User: How can a helical minibinder cover a greasy patch while also satisfying the charged and polar side chains around it? That is the problem at this site on a hydrogenase maturation protease from Kutzneria.

Target: MTSTHTGGARHPLLVLGIGNILLSDDGIGVRVVQALDGATGLPPETEVVDGGTQGLELLPLVATARALVVVDAVDVGAPPGSLHTYADDLLRATTGTHVTVHQVGLADMIGAARLTGVLPAHAVLIGIQVATTSLGLTLSPSVARTVPAAMAAVQAWCTDFHHKSLVNRHS

Starting binder: MSKYERREIALAILLEEVKRRADEDREAELDSERMYRVLRSYGFDESEARAEVRTLSRIFEYLKRRR

Predicted starting complex, target first:
């Protein structure tokens, strides 16, 4: 006798902050998410999570999401504090954007999510160009000044996704 | 004190310990179980605490190799 389990659950829009706050600007994704936690401007059914450096342990959480926003540090040679949005190939973006002592984990998690078919169809990486990843708990001035803009970018993407979701539910 | 401020205090304390131990003795080892318990007592859940212990351990090894 088999029990039936209706398809995979799709849960809220997940905003996932990634990074190592022990390495200065490498923690920017976590800092943005911490600032969003308790702020207004996110649509209903949005979950904001400090993912830190948990890596593969985040996979069950990601598997339940309707859409995924990852906020993380990047190092692409751009001006410090600049914002970069990656929607097309999240795995490629995560493997090429994080060069630190402790970069392992996010790329593995995204890769596993893709291989097992649980990566949400609607996913984006919002990356912030680091100035420094030296040991320390403080963001550089240029990266710290970008926190409001990074929050706004997350809020805008989530709002746009939410509005598209409402149209789809009524159509 | 916010939960984020309390957790940052724990991270700052442990990072300074890691720096000190890496500087004292090339054969020094970290007490990962103790660091885990400290993190848990400062509000990190199991998964978060394991992740931070891994990060602190990698920083420790990096600092020892630079010497």
């Amino acid at each position: 006798m088999t029990s039936t389990h209706t398809g995979g659950a799709r849960h809220p829009l997940l905003v996932l902050g990634i990074g190592n706050i022990l390495l200065s600007d490498d923690g920017i994704g976590v800092r943005v998410v911490q600032a969003l936690d308790g702020a207004t401007g996110l649509p209903p059914e949005t979950e904001v999570v400090d993912g830190g450096t948990q890596g593969l342990e985040l996979l069950p959480l990601v598997a339940t999401a309707r859409a995924l926003v990852v906020v993380d540090a990047v190092d692409v040679g751009a001006p410090p504090g600049s914002l970069h949005t990656y929607a097309d190939d999240l795995l490629r973006a995560t493997t090429g954007t994080h060069v630190t002592v402790h970069q392992v984990g996010l790329a593995d998690m995204i890769g596993a999510a893709r291989l097992t078919g649980v990566l949400p169809a609607h996913a984006v990486l919002i990356g912030i160009q680091v100035a420094t990843t030296s040991l320390g708990l403080t963001l550089s001035p240029s990266v710290a000044r970008t926190v409001p803009a990074a929050m706004a970018a997350v809020q805008a993407w989530c709002t746009d996704f939410h509005h598209k979701s409402l149209v789809n539910r009524h159509s | 004190m916010s939960k984020y401020e309390r957790r940052e205090i724990a991270l700052a304390i442990l990072l300074e310990e890691v720096k000190r131990r890496a500087d004292e003795d090339r054969e020094a080892e970290l007490d990962s179980e103790r660091m885990y318990r400290v993190l848990r007592s400062y509000g990190f859940d199991e998964s978060e605490a394991r992740a931070e212990v891994r990060t602190l351990s990698r920083i420790f090894e990096y600092l020892k190799r630079r010497r």

Expert: The binder's first and third helices lay hydrophobic residues over the target's Ile21, Leu22 and Leu135, and form salt bridges with its Arg31, Asp50 and Glu57. All structures and outcomes here are computed predictions, unverified by measurement. Each round mutates the parent sequence, meaning the best binder so far.

User: What does tyrosine 4 to serine do?

Expert: Tyr4, in the first helix, rests on target Gln34 and hydrogen-bonds to Asp37. Predicted affinity falls sharply with serine. The binder has no reliable placement, perhaps because so small a side chain cannot replace the ring's surface.

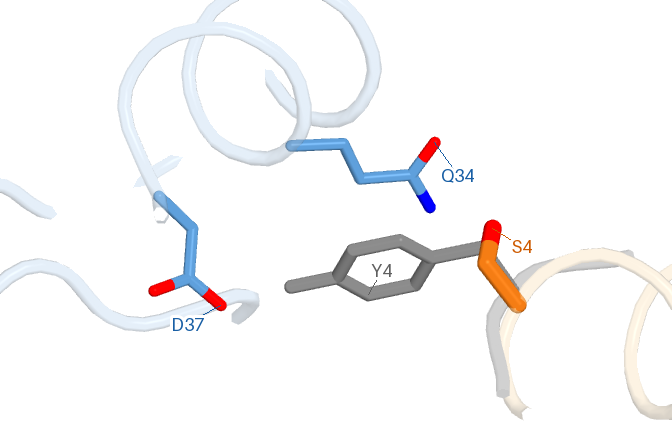
Tyrosine 4 to serine, overlaid on the parent's pose, with the old side chain gray, the new one orange, and target Gln34 and Asp37 blue. Throughout, dashed lines are the polar contacts of just the one model drawn; the text goes by what most predictions agree on, which may be fewer bonds.

User: And alanine 51 to arginine?

Expert: Ala51, in the third helix, sits against target Gln54. This variant scores far below the parent sequence. No convincing complex emerges, suggesting too little room for arginine.

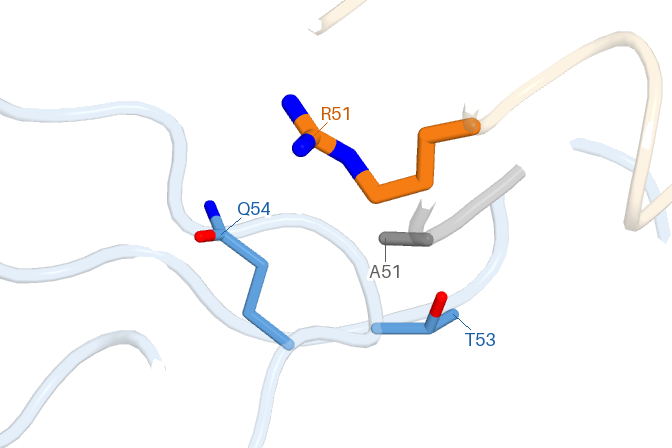
Alanine 51 to arginine, beside target Thr53 and Gln54.

User: What about glutamate 8 to serine?

Expert: Glu8, in the first helix, forms a salt bridge with target Arg31. Predicted affinity is much lower. The binding mode becomes uncertain, plausibly because serine cannot supply the complementary charge.

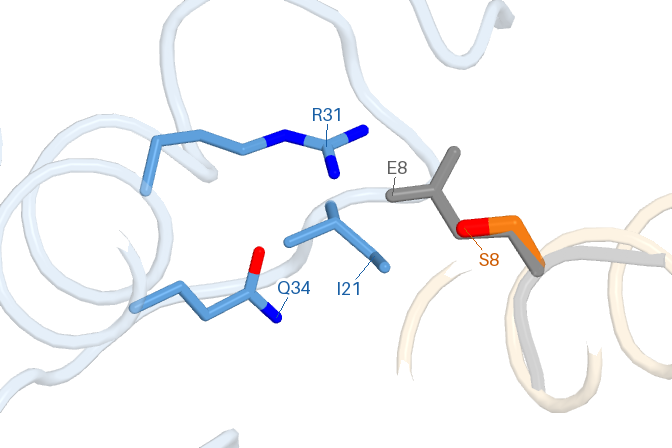
Glutamate 8 to serine, overlaid on the parent's pose, with target Ile21, Arg31 and Gln34.

User: How does serine 2 to asparagine fare?

Expert: Ser2 lies in a loop and makes no lasting target contact. Predicted affinity rises, and Asn2 joins the parent sequence. It has no steady partner either, so contacts do not explain the gain.

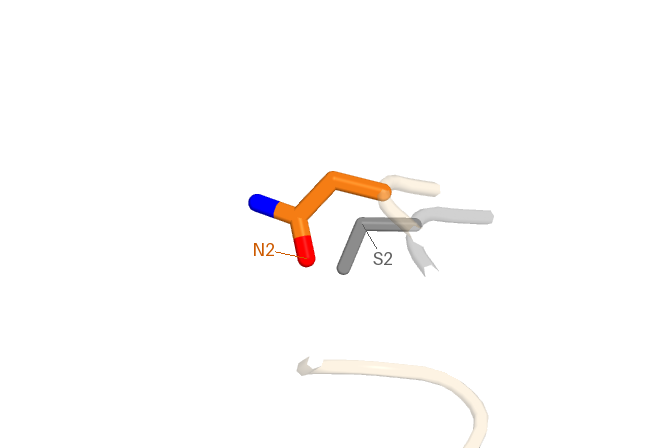
Serine 2 to asparagine, with no target residue near enough to draw.

User: What happens with leucine 11 to isoleucine?

Expert: Leu11, in the first helix, leans on target Ile21. The modelled interaction gets much weaker, leaving no dependable pose. Both residues are hydrophobic, so shape probably matters: isoleucine branches nearer the backbone and suits helices less well.

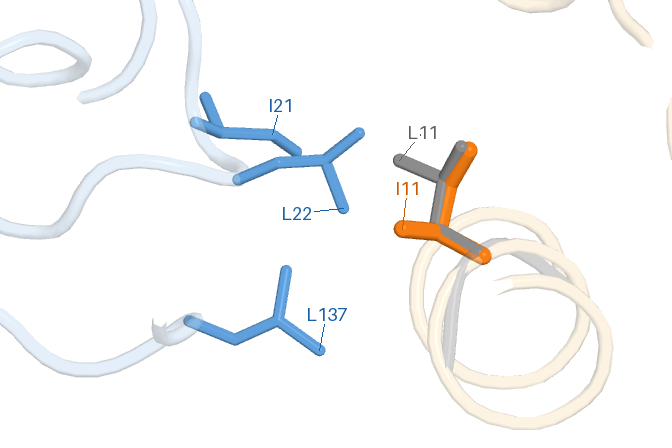
Leucine 11 to isoleucine, overlaid on the parent's pose, with target Ile21, Leu22 and Leu137.

User: And leucine 56 to glutamate?

Expert: Leu56, in the third helix, covers target Leu22. Predicted affinity decreases greatly. The binder finds no clear position, likely because burying a carboxylate against leucine strips away its water without offering a polar partner.

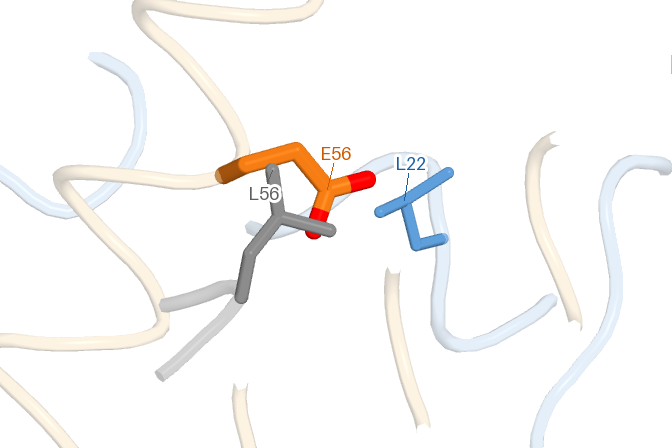
Leucine 56 to glutamate, beside target Leu22.

User: What does serine 47 to glutamine do?

Expert: In this parent, Ser47 of the third helix only grazes target Gln54 and Glu57. Predicted affinity is about unchanged, so serine stays. Glutamine hydrogen-bonds to target Gln54 and the Glu57 backbone, and rests against Glu57, but immobilizing a longer side chain may offset those contacts.

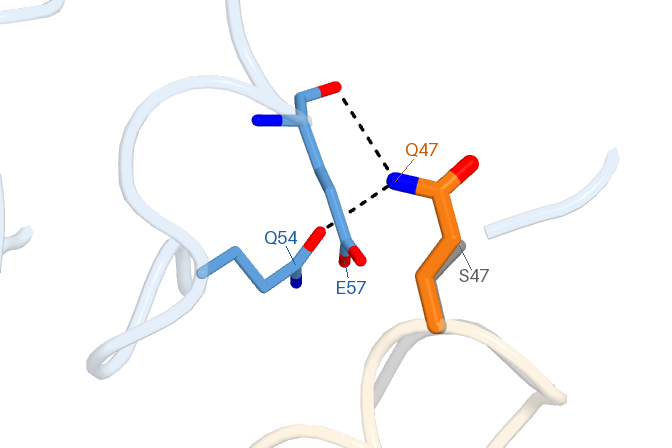
Serine 47 to glutamine, beside target Gln54 and Glu57.

User: And its neighbour, glutamate 48 to glutamine?

Expert: Glu48 brushes target Asp50 and Gln54. Predicted affinity increases, and the mutation is carried forward. Gln48 touches them just as lightly, while binder Leu11 gains contact with target Leu22, and binder Lys19 with target Leu135. Removing a negative charge near Asp50 may relieve repulsion.

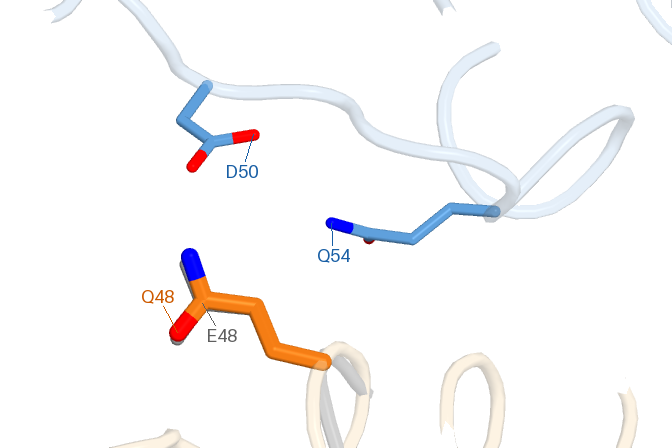
Glutamate 48 to glutamine, beside target Asp50 and Gln54.

User: What if one round combines tyrosine 4 to tryptophan, arginine 7 to serine and arginine 50 to tyrosine?

Expert: Tyr4 lies against target Gln34 and Asp37, hydrogen-bonding to the latter. Binder Arg7 skims target Asp50, and binder Arg50 pairs with target Glu57. The combination scores far below the parent sequence, with no trustworthy pose. Losing positive charges near target acids could contribute, as could tryptophan's bulk, but the effects cannot be separated.

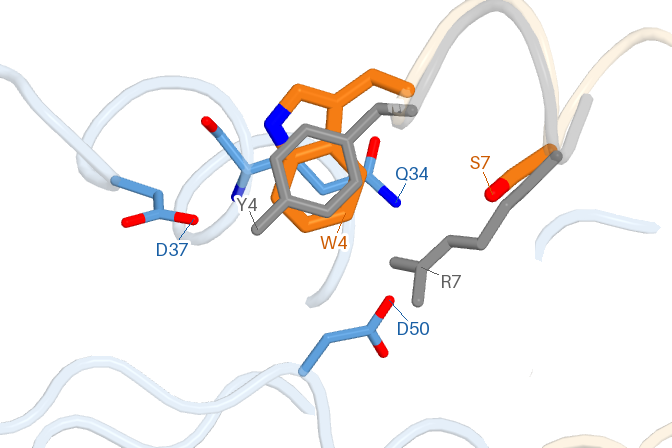
Tyrosine 4 to tryptophan and arginine 7 to serine, overlaid on the parent's pose, with target Gln34, Asp37 and Asp50.

User: How about tyrosine 4 to phenylalanine?

Expert: Tyr4 contacts target Gln34 and Asp37, with a hydrogen bond to Asp37. Predicted affinity is lower, so tyrosine stays. Phenylalanine keeps both packing contacts, which points to the missing hydroxyl and its hydrogen bond as the cost.

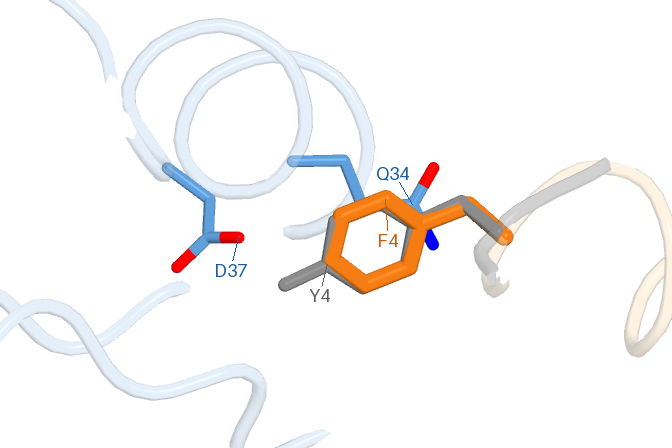
Tyrosine 4 to phenylalanine, beside target Gln34 and Asp37.

User: And tyrosine 4 to phenylalanine together with glutamate 8 to aspartate and threonine 55 to asparagine?

Expert: Tyr4 has those same contacts, Glu8 pairs with target Arg31, and Thr55, in the third helix, touches target Leu22 and hydrogen-bonds to Thr53. The modelled interaction gets stronger, and all three mutations enter the parent sequence.

Phe4 keeps its packing and Asp8 the salt bridge. Asn55 retains the hydrogen bond but lies against target Asn20 instead of Leu22. Binder Leu11 also reaches target Leu137, while binder Leu15 leaves target Leu22. Since phenylalanine alone is unfavorable, one or both of its companions probably compensate.

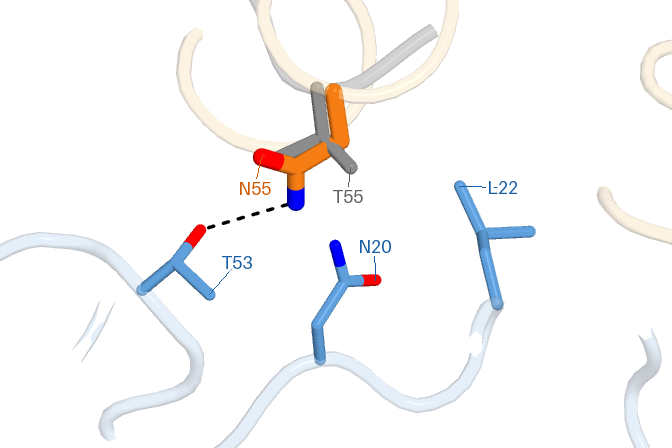
Threonine 55 to asparagine, beside target Asn20, Leu22 and Thr53.

User: What about arginine 7 to lysine, glutamate 17 to phenylalanine and aspartate 45 to threonine?

Expert: Arg7 now forms a salt bridge with target Asp50, whereas Glu17 in the first helix and Asp45 in a loop lack steady target contacts. Predicted affinity falls steeply, and the complex is poorly defined. Lysine may not reproduce arginine's reach and geometry, though the other mutations could disturb the binder's fold.

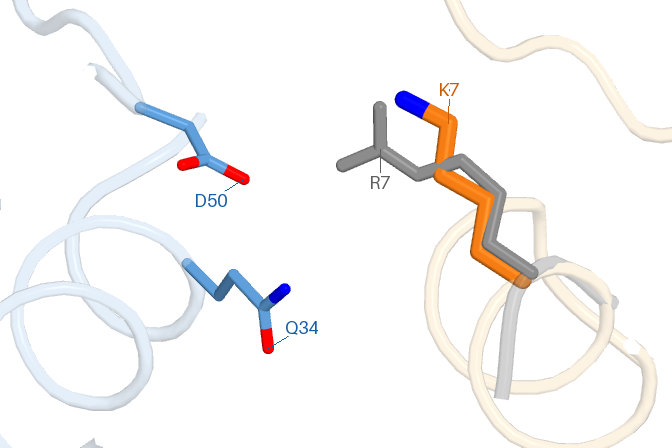
Arginine 7 to lysine, overlaid on the parent's pose, with target Gln34 and Asp50.

User: What does leucine 63 to proline do?

Expert: Leu63, late in the third helix, lightly touches target Leu135. Predicted affinity decreases. Proline makes no lasting contact and, lacking a backbone amide hydrogen, may fray the helix.

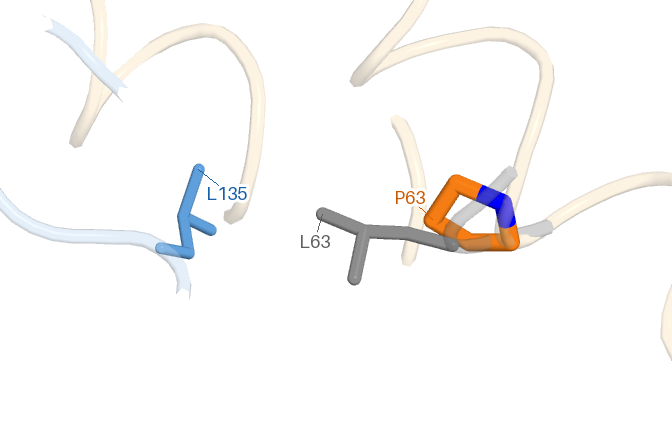
Leucine 63 to proline, beside target Leu135.

User: And arginine 58 to glutamate?

Expert: Arg58, in the third helix, just reaches target Val101. The variant scores about level with the parent sequence and is not kept. Glu58 has no steady partner, and binder Arg54 trades its salt bridge with target Glu57 for a hydrogen bond to the target's Thr53 backbone. Position 58 seems peripheral enough to accept either charge.

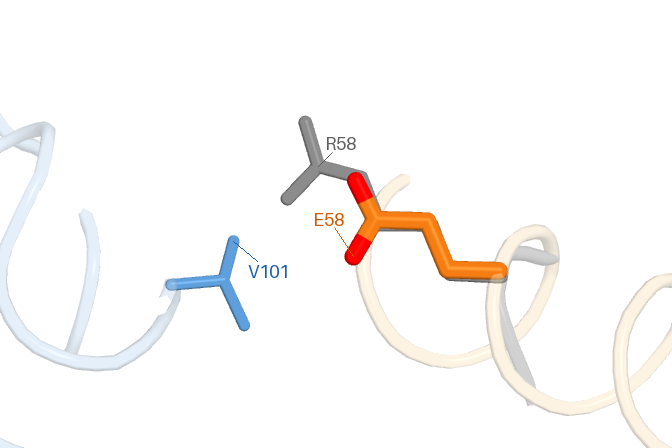
Arginine 58 to glutamate, beside target Val101.

User: How does phenylalanine 4 to leucine fare?

Expert: Phe4 spans target Gln34 and Asp37. The modelled interaction gets far weaker. Leucine reaches only Gln34, binder Lys3 loses its salt bridge with target Asp37, and binder Lys19 leaves target Leu135. A flat ring apparently covers this stretch better than a branched chain.

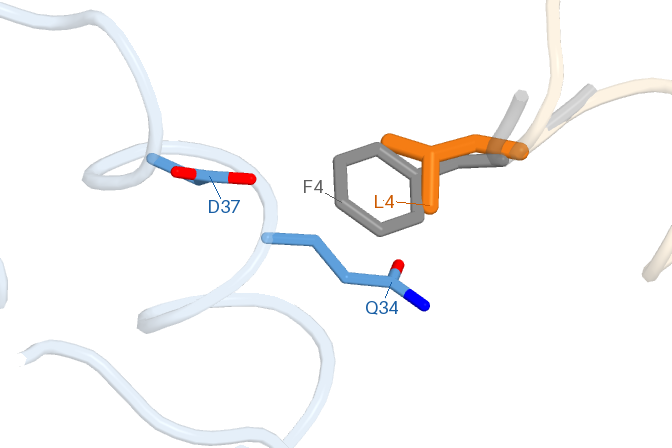
Phenylalanine 4 to leucine, beside target Gln34 and Asp37.

User: And leucine 15 to phenylalanine?

Expert: Leu15, in the first helix, sits on target Leu135. Predicted affinity is far lower. The ring touches both Leu22 and Leu135 of the target, but binder Leu11 loses target Leu22 and Leu137, and binder Lys19 loses Leu135. The added bulk probably displaces its neighbours.

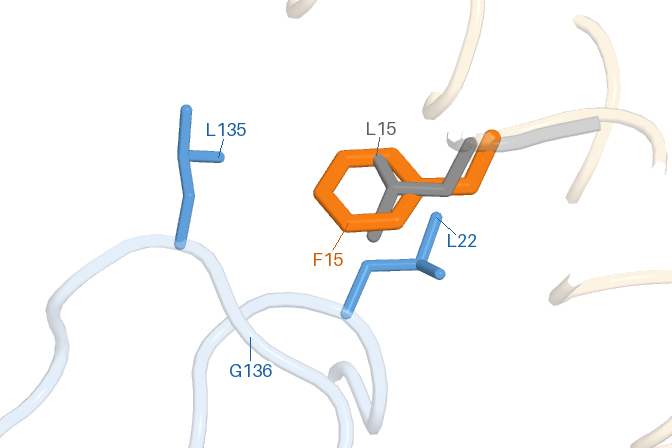
Leucine 15 to phenylalanine, beside target Leu22, Leu135 and Gly136.

User: What about phenylalanine 4 to glutamine, leucine 15 to tyrosine and arginine 54 to lysine?

Expert: Phe4 covers target Gln34 and Asp37, Leu15 meets target Leu135, and Arg54 pairs with target Glu57. This variant scores far below the parent sequence and cannot be placed reliably. Losing the ring at position 4 and adding one at 15 both echo earlier setbacks, but no single cause is isolated.

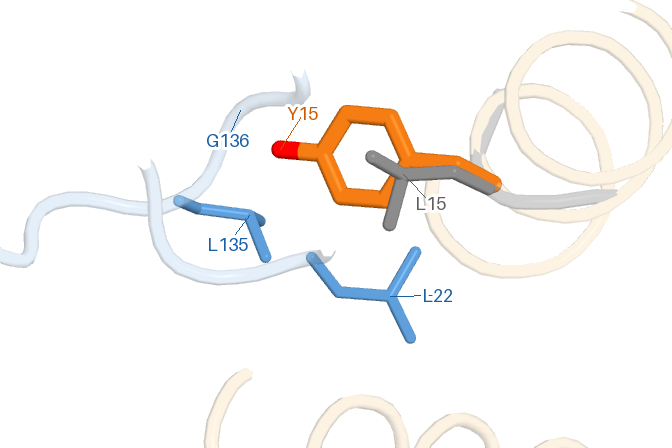
Leucine 15 to tyrosine, overlaid on the parent's pose, with target Leu22, Leu135 and Gly136.

User: What happens with aspartate 8 to lysine?

Expert: Asp8 holds the salt bridge to target Arg31. Predicted affinity decreases sharply. Lysine puts a positive charge beside that arginine, and repulsion probably shifts the interface: binder Leu11, Lys19 and Arg54 lose target Leu137, Leu135 and Glu57, respectively.

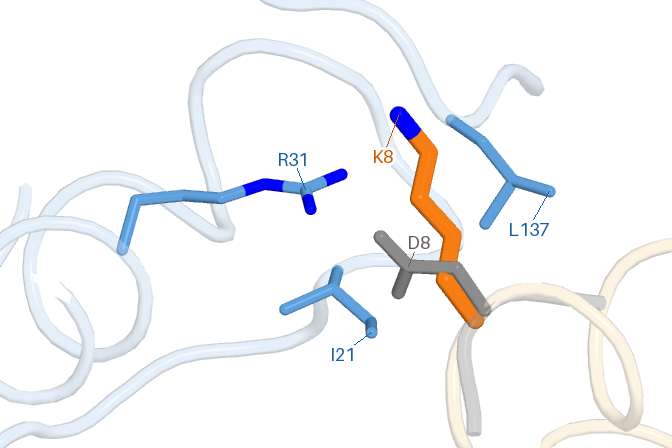
Aspartate 8 to lysine, beside target Ile21, Arg31 and Leu137.

User: And glutamate 52 to arginine?

Expert: Glu52, in the third helix, has only glancing contact with target Ile21 and Leu22. The modelled interaction gets much weaker. Arginine gains a salt bridge with target Asp50, so the contacts do not explain the decline.

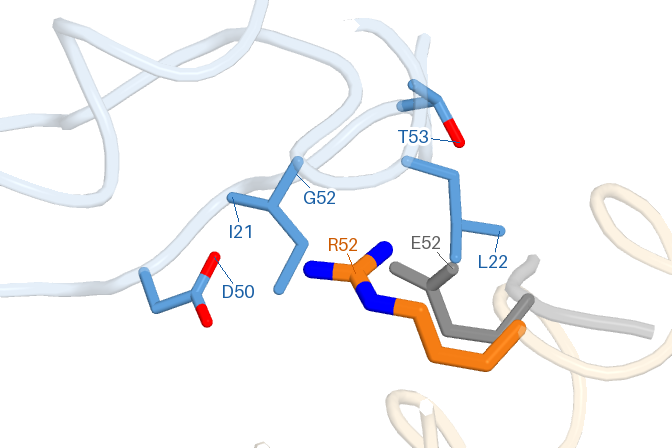
Glutamate 52 to arginine, beside target Ile21, Leu22, Asp50, Gly52 and Thr53.

User: Which design comes out best overall?

Expert: It carries serine 2 to asparagine, tyrosine 4 to phenylalanine, glutamate 8 to aspartate, glutamate 48 to glutamine and threonine 55 to asparagine. Its predicted affinity is far higher than the starting binder's, and its interface is modelled with confidence.

Final binder: MNKFERRDIALAILLEEVKRRADEDREAELDSERMYRVLRSYGFDESQARAEVRNLSRIFEYLKRRR

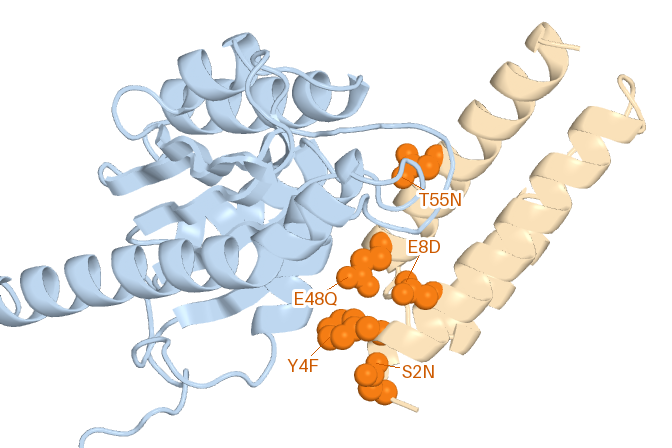
The final complex, with the target pale blue, the binder pale orange, and side chains that differ from the start as orange spheres.

User: So what does this target want from a binder?

Expert: The predictions favor a closely fitted aliphatic centre, with binder Leu11, Leu15, Leu56 and Ile59 covering the target's Ile21, Leu22, Leu135 and Leu137. They also favor a phenylalanine or tyrosine ring at position 4 across target Gln34 and Asp37, and a small residue at 51 against target Gln54.

Around that centre, they favor complementary charge: an acid at position 8 for target Arg31, Lys3 for target Asp37, Arg7 for target Asp50, and Arg50 and Arg54 for target Glu57. Neutral glutamine is preferred to glutamate at 48, and compact polar residues at 47 and 55 hydrogen-bond to target Glu57 and Thr53.

They argue against isoleucine at 11, an aromatic ring at 15, arginine at 51 or 52, an acid at 56, proline at 63, and giving up either the ring at 4 or the negative charge at 8.